# Design review: a minibinder for a Planctomycetia protein

The target was the carboxypeptidase regulatory-like domain-containing protein from Planctomycetia.

Target sequence: MRNLVCLLVLAQASFFLGCNSPASVDGVVPTKGTVNYQGQPVAGATVTFAPDGSGRASSGFTDENGHFEMTTLQPNDGAMPGKYKVLISKSEVVGALSHEESIAYMEKNGKEPTISIKESLPVKYKTAKSSDLTADVTEGGENDFTFDLAD

Starting binder: SKSGLNKEEREFYAEAQAILATYDDDKEEARRRFYILYDQYSERSENPQVLRAFLKEQLEILDQ

Modelled complex:
Amino acid sequence: MRNLVCLLVLAQASFFLGCNSPASVDGVVPTKGTVNYQGQPVAGATVTFAPDGSGRASSGFTDENGHFEMTTLQPNDGAMPGKYKVLISKSEVVGALSHEESIAYMEKNGKEPTISIKESLPVKYKTAKSSDLTADVTEGGENDFTFDLAD
Amino acid sequence: SKSGLNKEEREFYAEAQAILATYDDDKEEARRRFYILYDQYSERSENPQVLRAFLKEQLEILDQ
């Protein structure tokens, strides 16, 4: 079984190539933060970094403590250095039915059920035109942003 | 009512927001990208009606 050592070396080379995947965007840096609203952490919010100029957007989702990590191409790989407008929203869906319930509703009523989106955060943070939130992601910086949302 | 988004709904919304933020004033290209994104997610989604609600919202923002 000493010949298996050569096979293990080849397998490790394959792992190394996979770990060094070029799928990541060149120059992304770890980027994270926290979202609060009226002094309370916001769980389940979507955070979008919209580039000011050329570049790629990145997104994150807040956990139960309001913490998020940014994703550009691979989970939690970060954001490209640069200046961003920051968009934050937490949407609740009202009136959605299960797949089976939706079929029954359509058979009975001849149309899809009405659903709506209820926003848990001020809508001014939802679009690039209205948001006043910004982030400056720097190479070598900590890139740990706190967004304290208010009405 | 449904209070949270599943993983696919969050990913769809995040990708739609990225299109809206980066379309470089080419609204027709952004609209095309929204429908392609919707098609990709709707065939995998248990609740495509949620994706349609987000799509409508994003298109309304685009047209402002």

All structures and binding effects described here were predicted by computation, not measured in a laboratory.

## 1. Ser1 and Asn47

With tryptophan in place of Ser1 and glutamate in place of Asn47, the binder's predicted affinity was sharply reduced. Both positions lay in loops: Ser1 had rested against target Val94, and Asn47 had grazed target Leu97, Ser98 and His99. The mutant could not be placed reliably, and neither swap could be blamed alone. The starting design remained the template, the best design so far.

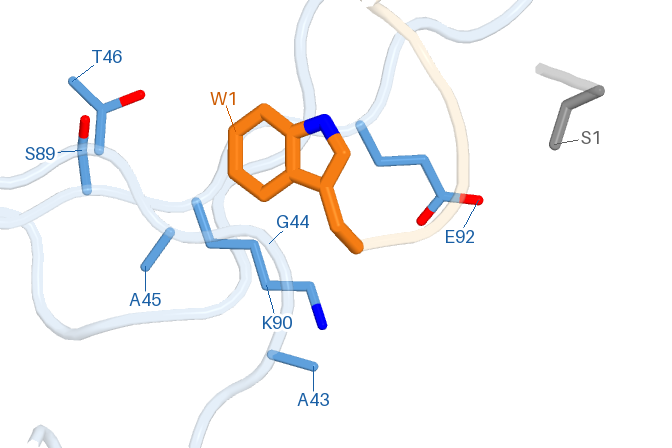
Tryptophan (orange) in place of Ser1 (gray), overlaid on the earlier pose, with target residues including Thr46, Ser89 and Glu92 in blue. In every panel, a dashed line is a polar contact in that particular model; the description keeps to bonds found in a majority of the models.

## 2. Gln49

Per the model, arginine in place of Gln49 probably left affinity about the same. The glutamine, in helix 3, had hydrogen-bonded to target Ser102 and the Leu97 backbone. Arginine instead bonded to the target's Pro113 backbone and formed a salt bridge with Glu112, which lost its bridge to binder Arg52. Gains and losses apparently cancelled, and the swap was not kept.

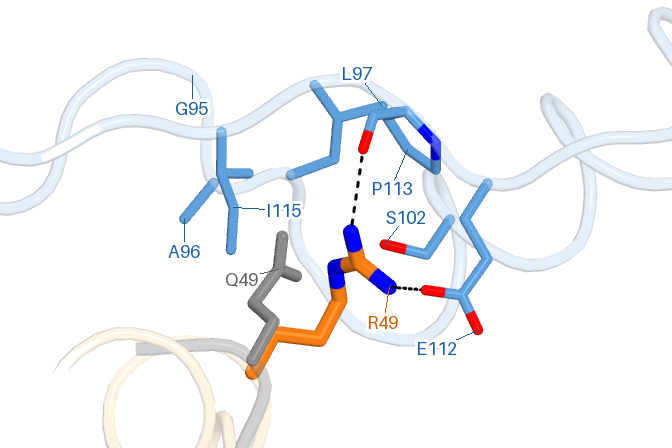
Arginine in place of Gln49, with target Leu97, Ser102, Glu112 and Pro113.

## 3. Glu57

The mutant with aspartate in place of Glu57 was a keeper, predicted to bind better. Either acid in this helix 3 position touched target Ile117 and paired with Lys126, close to the like charge of Glu119. The gains appeared elsewhere: binder Tyr13 added packing and a hydrogen bond with target Ser91, and binder Phe54 reached target Val93. The shorter side chain may have let its neighbours settle closer. This mutant became the template.

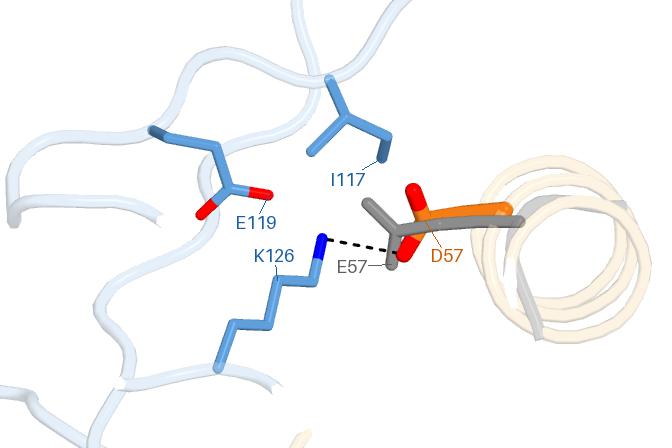
Aspartate in place of Glu57, with target Ile117, Glu119 and Lys126.

## 4. Gln58

For leucine in place of Gln58, the computed change in binding was a large decrease. The glutamine, in helix 3, had only brushed target Lys126, and leucine held no lasting contact. Binder Tyr13 and Asp57 lost their packing against target Ser91 and Ile117, respectively, suggesting that Gln58 supported the interface indirectly.

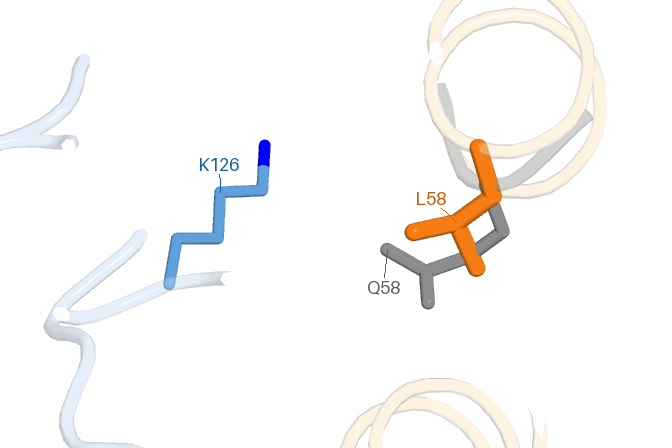
Leucine in place of Gln58, with target Lys126.

## 5. Val50, Asp57, Gln58 and Ile61

With serine in place of Val50, glutamate in place of Asp57, alanine in place of Gln58 and leucine in place of Ile61, predicted affinity fell steeply. All four lay in helix 3, where Val50 had met target Val93 and Ile61 had met target Lys126 and Thr127. No dependable pose emerged, and the swaps' effects could not be separated.

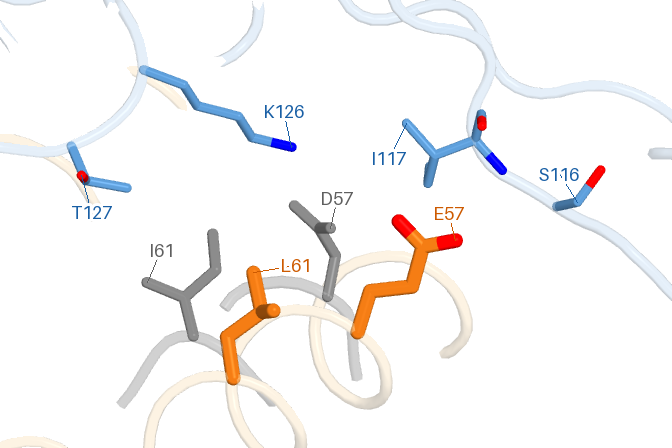
Glutamate in place of Asp57 and leucine in place of Ile61, overlaid on the earlier pose, with target Ile117, Lys126 and Thr127.

## 6. Glu11 and Asp57

Per the model, asparagine in place of Glu11 with glutamate in place of Asp57 probably lowered affinity greatly. Position 11, in helix 1, had no stable target contact either way, and position 57 kept its partners. Undoing the aspartate swap plausibly contributed, but the contacts did not explain so large a loss.

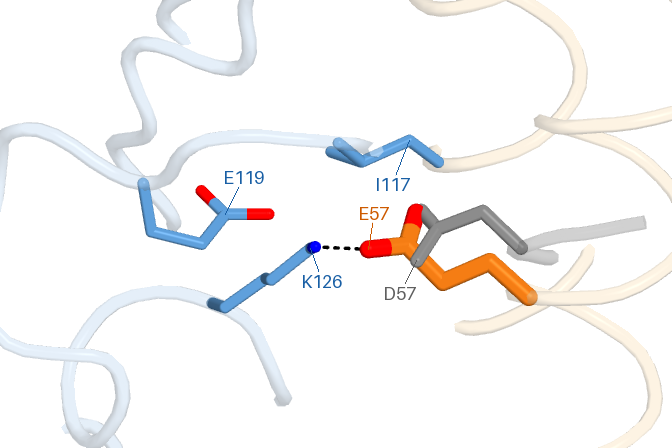
Glutamate in place of Asp57, with target Ile117, Glu119 and Lys126.

## 7. Val50

The mutant with serine in place of Val50 was dropped, as it was predicted to bind far worse. Valine had made a hydrophobic contact with target Val93, and this single swap left the binder without a reliable pose. A small polar side chain probably could not cover that nonpolar patch. This swap alone could have accounted for mutant 5.

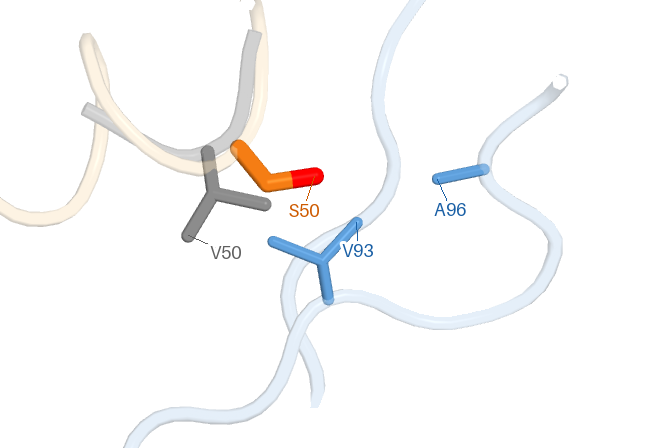
Serine in place of Val50, with target Val93 and Ala96.

## 8. Gln58

Asparagine in place of Gln58 produced a large decrease in computed binding. It kept the amide but shortened it by one methylene, and the binder's placement became uncertain. With leucine also unfavorable, both length and polarity seemed to matter, although the faint contact with target Lys126 did not explain why.

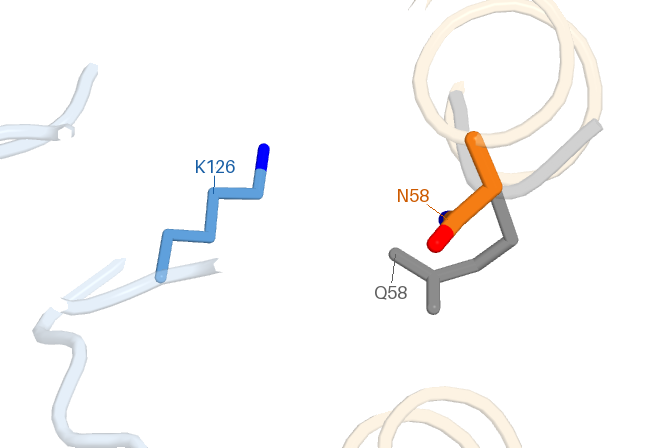
Asparagine in place of Gln58, with target Lys126.

## 9. Ala18

With leucine in place of Ala18, predicted affinity was reduced. The alanine, in helix 1, had lightly touched target Thr48 and Ala57, whereas leucine packed against Ala57. The contacts gave no clear cause, though a bulky hydrocarbon may have suited the nearby polar groups poorly.

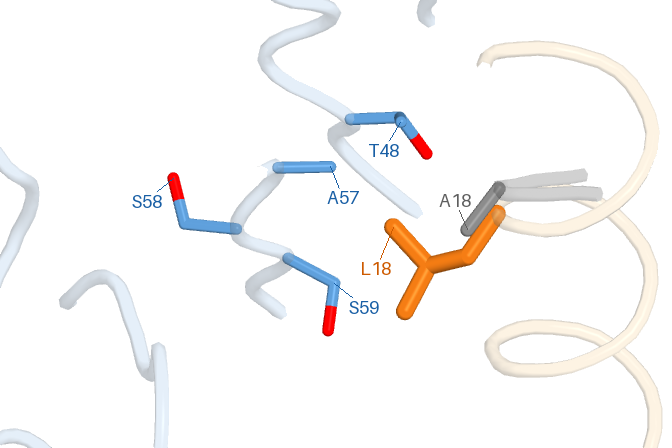
Leucine in place of Ala18, with target Thr48, Ala57, Ser58 and Ser59.

## 10. Gln49

Per the model, arginine in place of Gln49, now on the Asp57 template, probably lowered affinity. Contact with target Ile115 survived, but the hydrogen bond to the target's Leu97 backbone disappeared. Unlike in mutant 2, the arginine formed no compensating salt bridge, which may explain why the same swap fared differently.

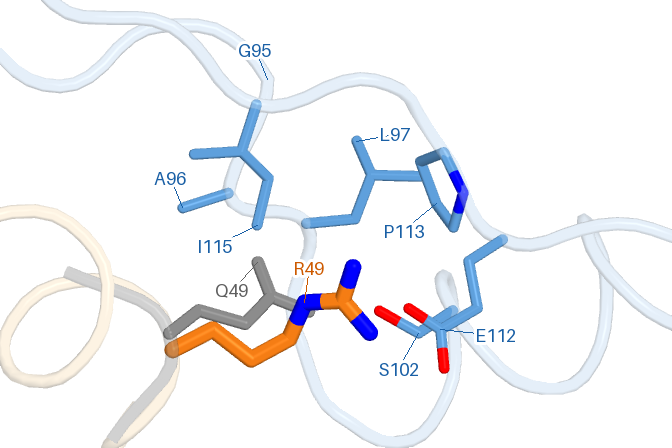
Arginine in place of Gln49, with target Leu97, Glu112 and Ile115.

## 11. Tyr13

The mutant with glutamate in place of Tyr13 was set aside, with weaker predicted binding. From helix 1, glutamate hydrogen-bonded to target Thr46, Ser89 and Ser91, but lacked the ring's packing and brought a negative charge near target Glu119. Binder Ser3, Glu11 and Gln17 gained contacts, while Gln49, Phe54 and Asp57 lost some. Hydrogen bonds apparently could not make up for the missing ring and added repulsion.

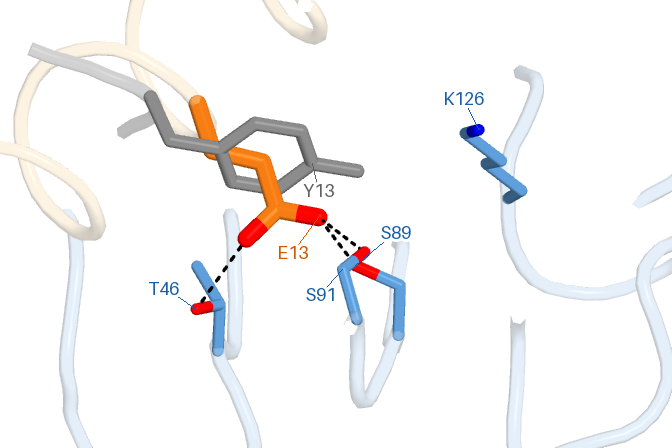
Glutamate in place of Tyr13, with target Thr46, Ser89 and Ser91.

## 12. Ser1, Gln17, Ala21 and Ile61

For glycine in place of Ser1, asparagine in place of Gln17, glutamate in place of Ala21 and methionine in place of Ile61, the modelled result was a large decrease in binding. Gln17 had leaned on target Thr48, Ala21 on target Ala50, and Ile61 on target Lys126 and Thr127. Glutamate may have crowded the alanine's site, but with four swaps and no trustworthy pose, the cause stayed open.

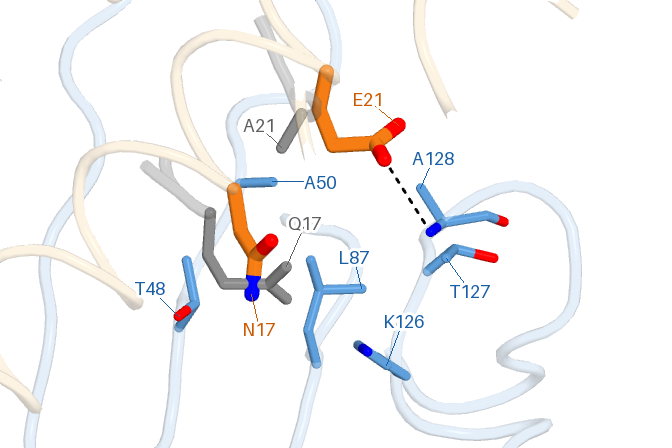
Glutamate in place of Ala21 and asparagine in place of Gln17, with target Thr48, Ala50 and Leu87.

## 13. Ala14

With glutamine in place of Ala14, predicted affinity improved. The alanine, in helix 1, had scarcely reached target Thr46, Thr48 and Ser59, while glutamine settled against Ser59. A longer, uncharged polar side chain probably filled a gap over this hydroxyl-rich strand surface. The mutant became the template.

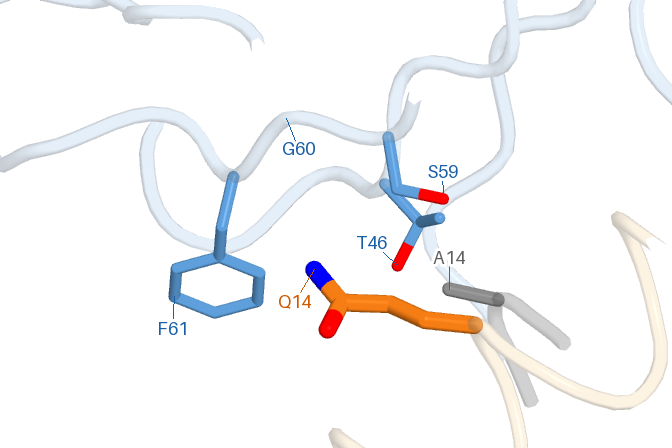
Glutamine in place of Ala14, with target Thr46, Ser59 and Phe61.

## 14. Arg10 and Phe54

Per the model, asparagine in place of Arg10 with glutamine in place of Phe54 probably cut affinity severely. Arg10, in helix 1, had lain against target Phe61, and Phe54, in helix 3, had covered target Ser91, Val93 and Ile117. The mutant had no convincing pose. Lost packing at either site could have been responsible.

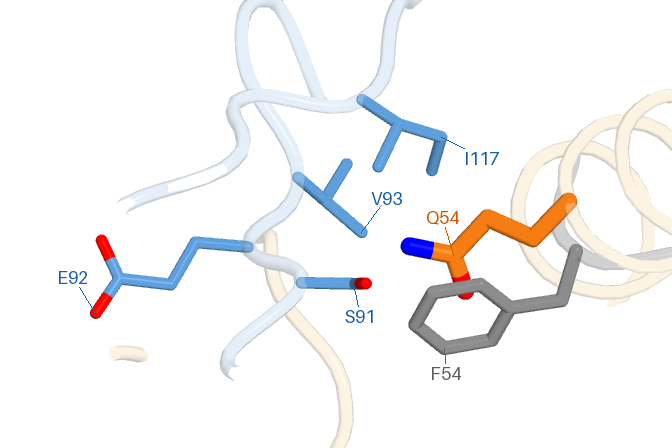
Glutamine in place of Phe54, overlaid on the earlier pose, with target Ser91, Val93 and Ile117.

## 15. Ala18 and Gln49

The mutant with arginine in place of both Ala18 and Gln49 was predicted to bind better and became the template. Arg18 hydrogen-bonded to target Ser59 and the backbones of Ala57, Thr71 and Thr72, while lying against Ala57 and Ser58. Arg49 kept the contact with target Ile115 and added a hydrogen bond to Ser102.

Arg18 seemed the likelier contributor, since its guanidinium offered bonds that leucine could not, and Arg49 alone had not helped earlier templates. However, no mutant isolated it.

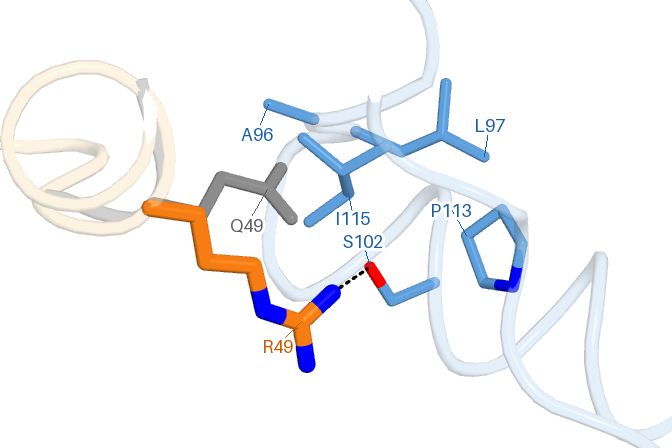
Arginine in place of Gln49, with target Ser102, Pro113 and Ile115.

## 16. Lys7

For arginine in place of Lys7, computed binding showed essentially no change. Neither side chain engaged the target consistently from this helix 1 position, and the charge was conserved. The template kept its lysine.

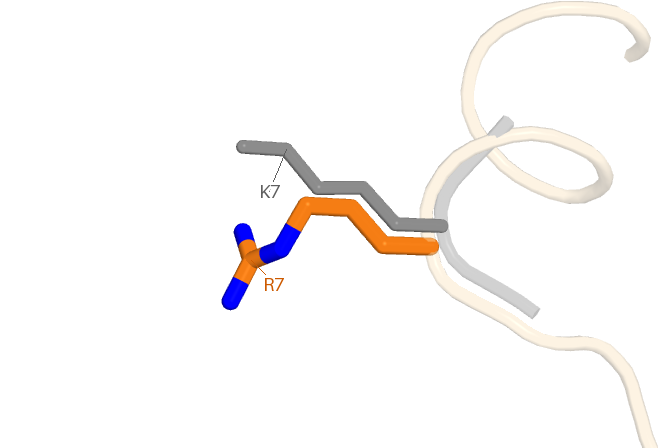
Arginine in place of Lys7, with no target residue near enough to show.

## 17. Arg49, Ala53, Asp57 and Gln64

With methionine in place of Arg49, glycine in place of Ala53, phenylalanine in place of Asp57 and lysine in place of Gln64, predicted affinity was much reduced. Met49 touched target Ser102 without the former hydrogen bond, Phe57 could not form the salt bridge to target Lys126, and the terminal residue lost its backbone bond to target Lys129.

Gly53 gave up packing against target Val93 and may have loosened helix 3. Binder Ile61 also left target Lys126 and Thr127, although binder Arg52 gained a bridge to target Glu112. No single swap could be held responsible.

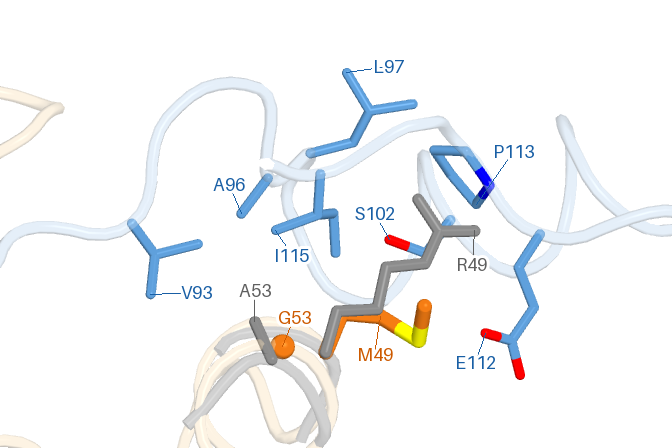
Methionine in place of Arg49 and glycine in place of Ala53, with target Val93, Ser102, Glu112 and Ile115.

## 18. Lys2, Ser3, Leu5 and Phe54

Per the model, isoleucine in place of Lys2, arginine in place of Ser3, methionine in place of Leu5 and isoleucine in place of Phe54 together probably boosted affinity. The binder's N-terminal loop, previously hardly engaged, now lay along a target strand. Ile2 met target Glu92 and Val94, Met5 met target Ser91, and Arg3 and Ser1 formed backbone-to-backbone hydrogen bonds with target Val93 and Gly95, respectively.

Ile54 retained only target Ile117, but binder Tyr13 reached target Lys126 and binder Arg49 paired with target Glu112. The loop contacts may have outweighed the loss of the ring, though the swaps were not tested separately. All four were kept.

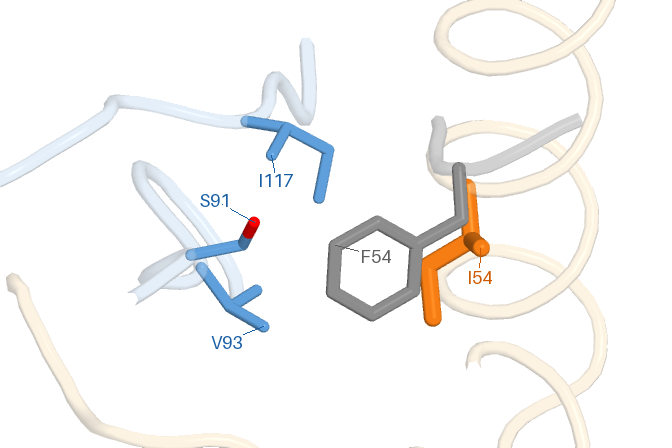
Isoleucine in place of Phe54, with target Ser91, Val93 and Ile117.

## The resulting design

Mutant 18 was the best design overall, predicted to bind far better than the start, with a confidently modelled interface. It carried the new residues Ile2, Arg3, Met5, Gln14, Arg18, Arg49, Ile54 and Asp57.

Final binder: SIRGMNKEEREFYQEAQRILATYDDDKEEARRRFYILYDQYSERSENPRVLRAILKDQLEILDQ

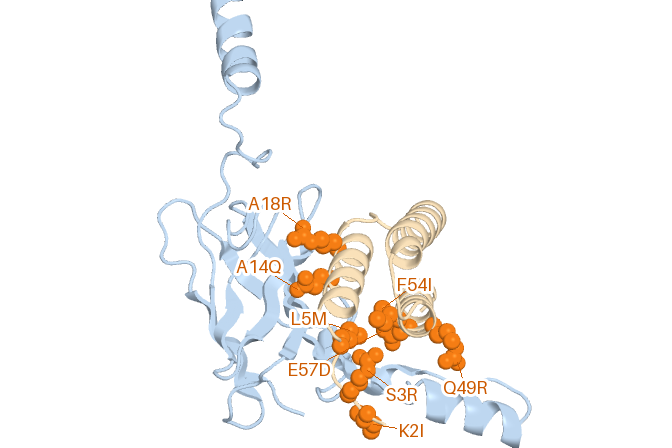
The final complex, with the target in pale blue, the binder in pale orange and side chains that differ from the start as orange spheres.

## What this target wants from a binder

On binder helix 1, the predictions favored packing combined with hydrogen bonding: aromatic Tyr13 over target Thr46, Ser89 and Ser91, and neutral, polar Gln14 against target Ser59. The best design also had a long hydrogen-bond donor, Arg18, reaching the target backbone, and retained Arg10 against target Phe61.

On helix 3, they favored nonpolar side chains at 50, 53 and 54 over target Val93, Ile115 and Ile117, and a short acid at 57 paired with target Lys126, with Gln58 and Ile61 retained. Arginine at 49 was of uncertain value. As part of a combined change, they also favored an N-terminal loop with hydrophobic residues at 2 and 5 and backbone bonds to target Val93 and Gly95.

The single swaps they disfavored were glutamate at 13, leucine at 18, serine at 50, leucine or asparagine at 58 and, on one template, arginine at 49. Position 58 showed that even a residue with little target contact could be costly to change.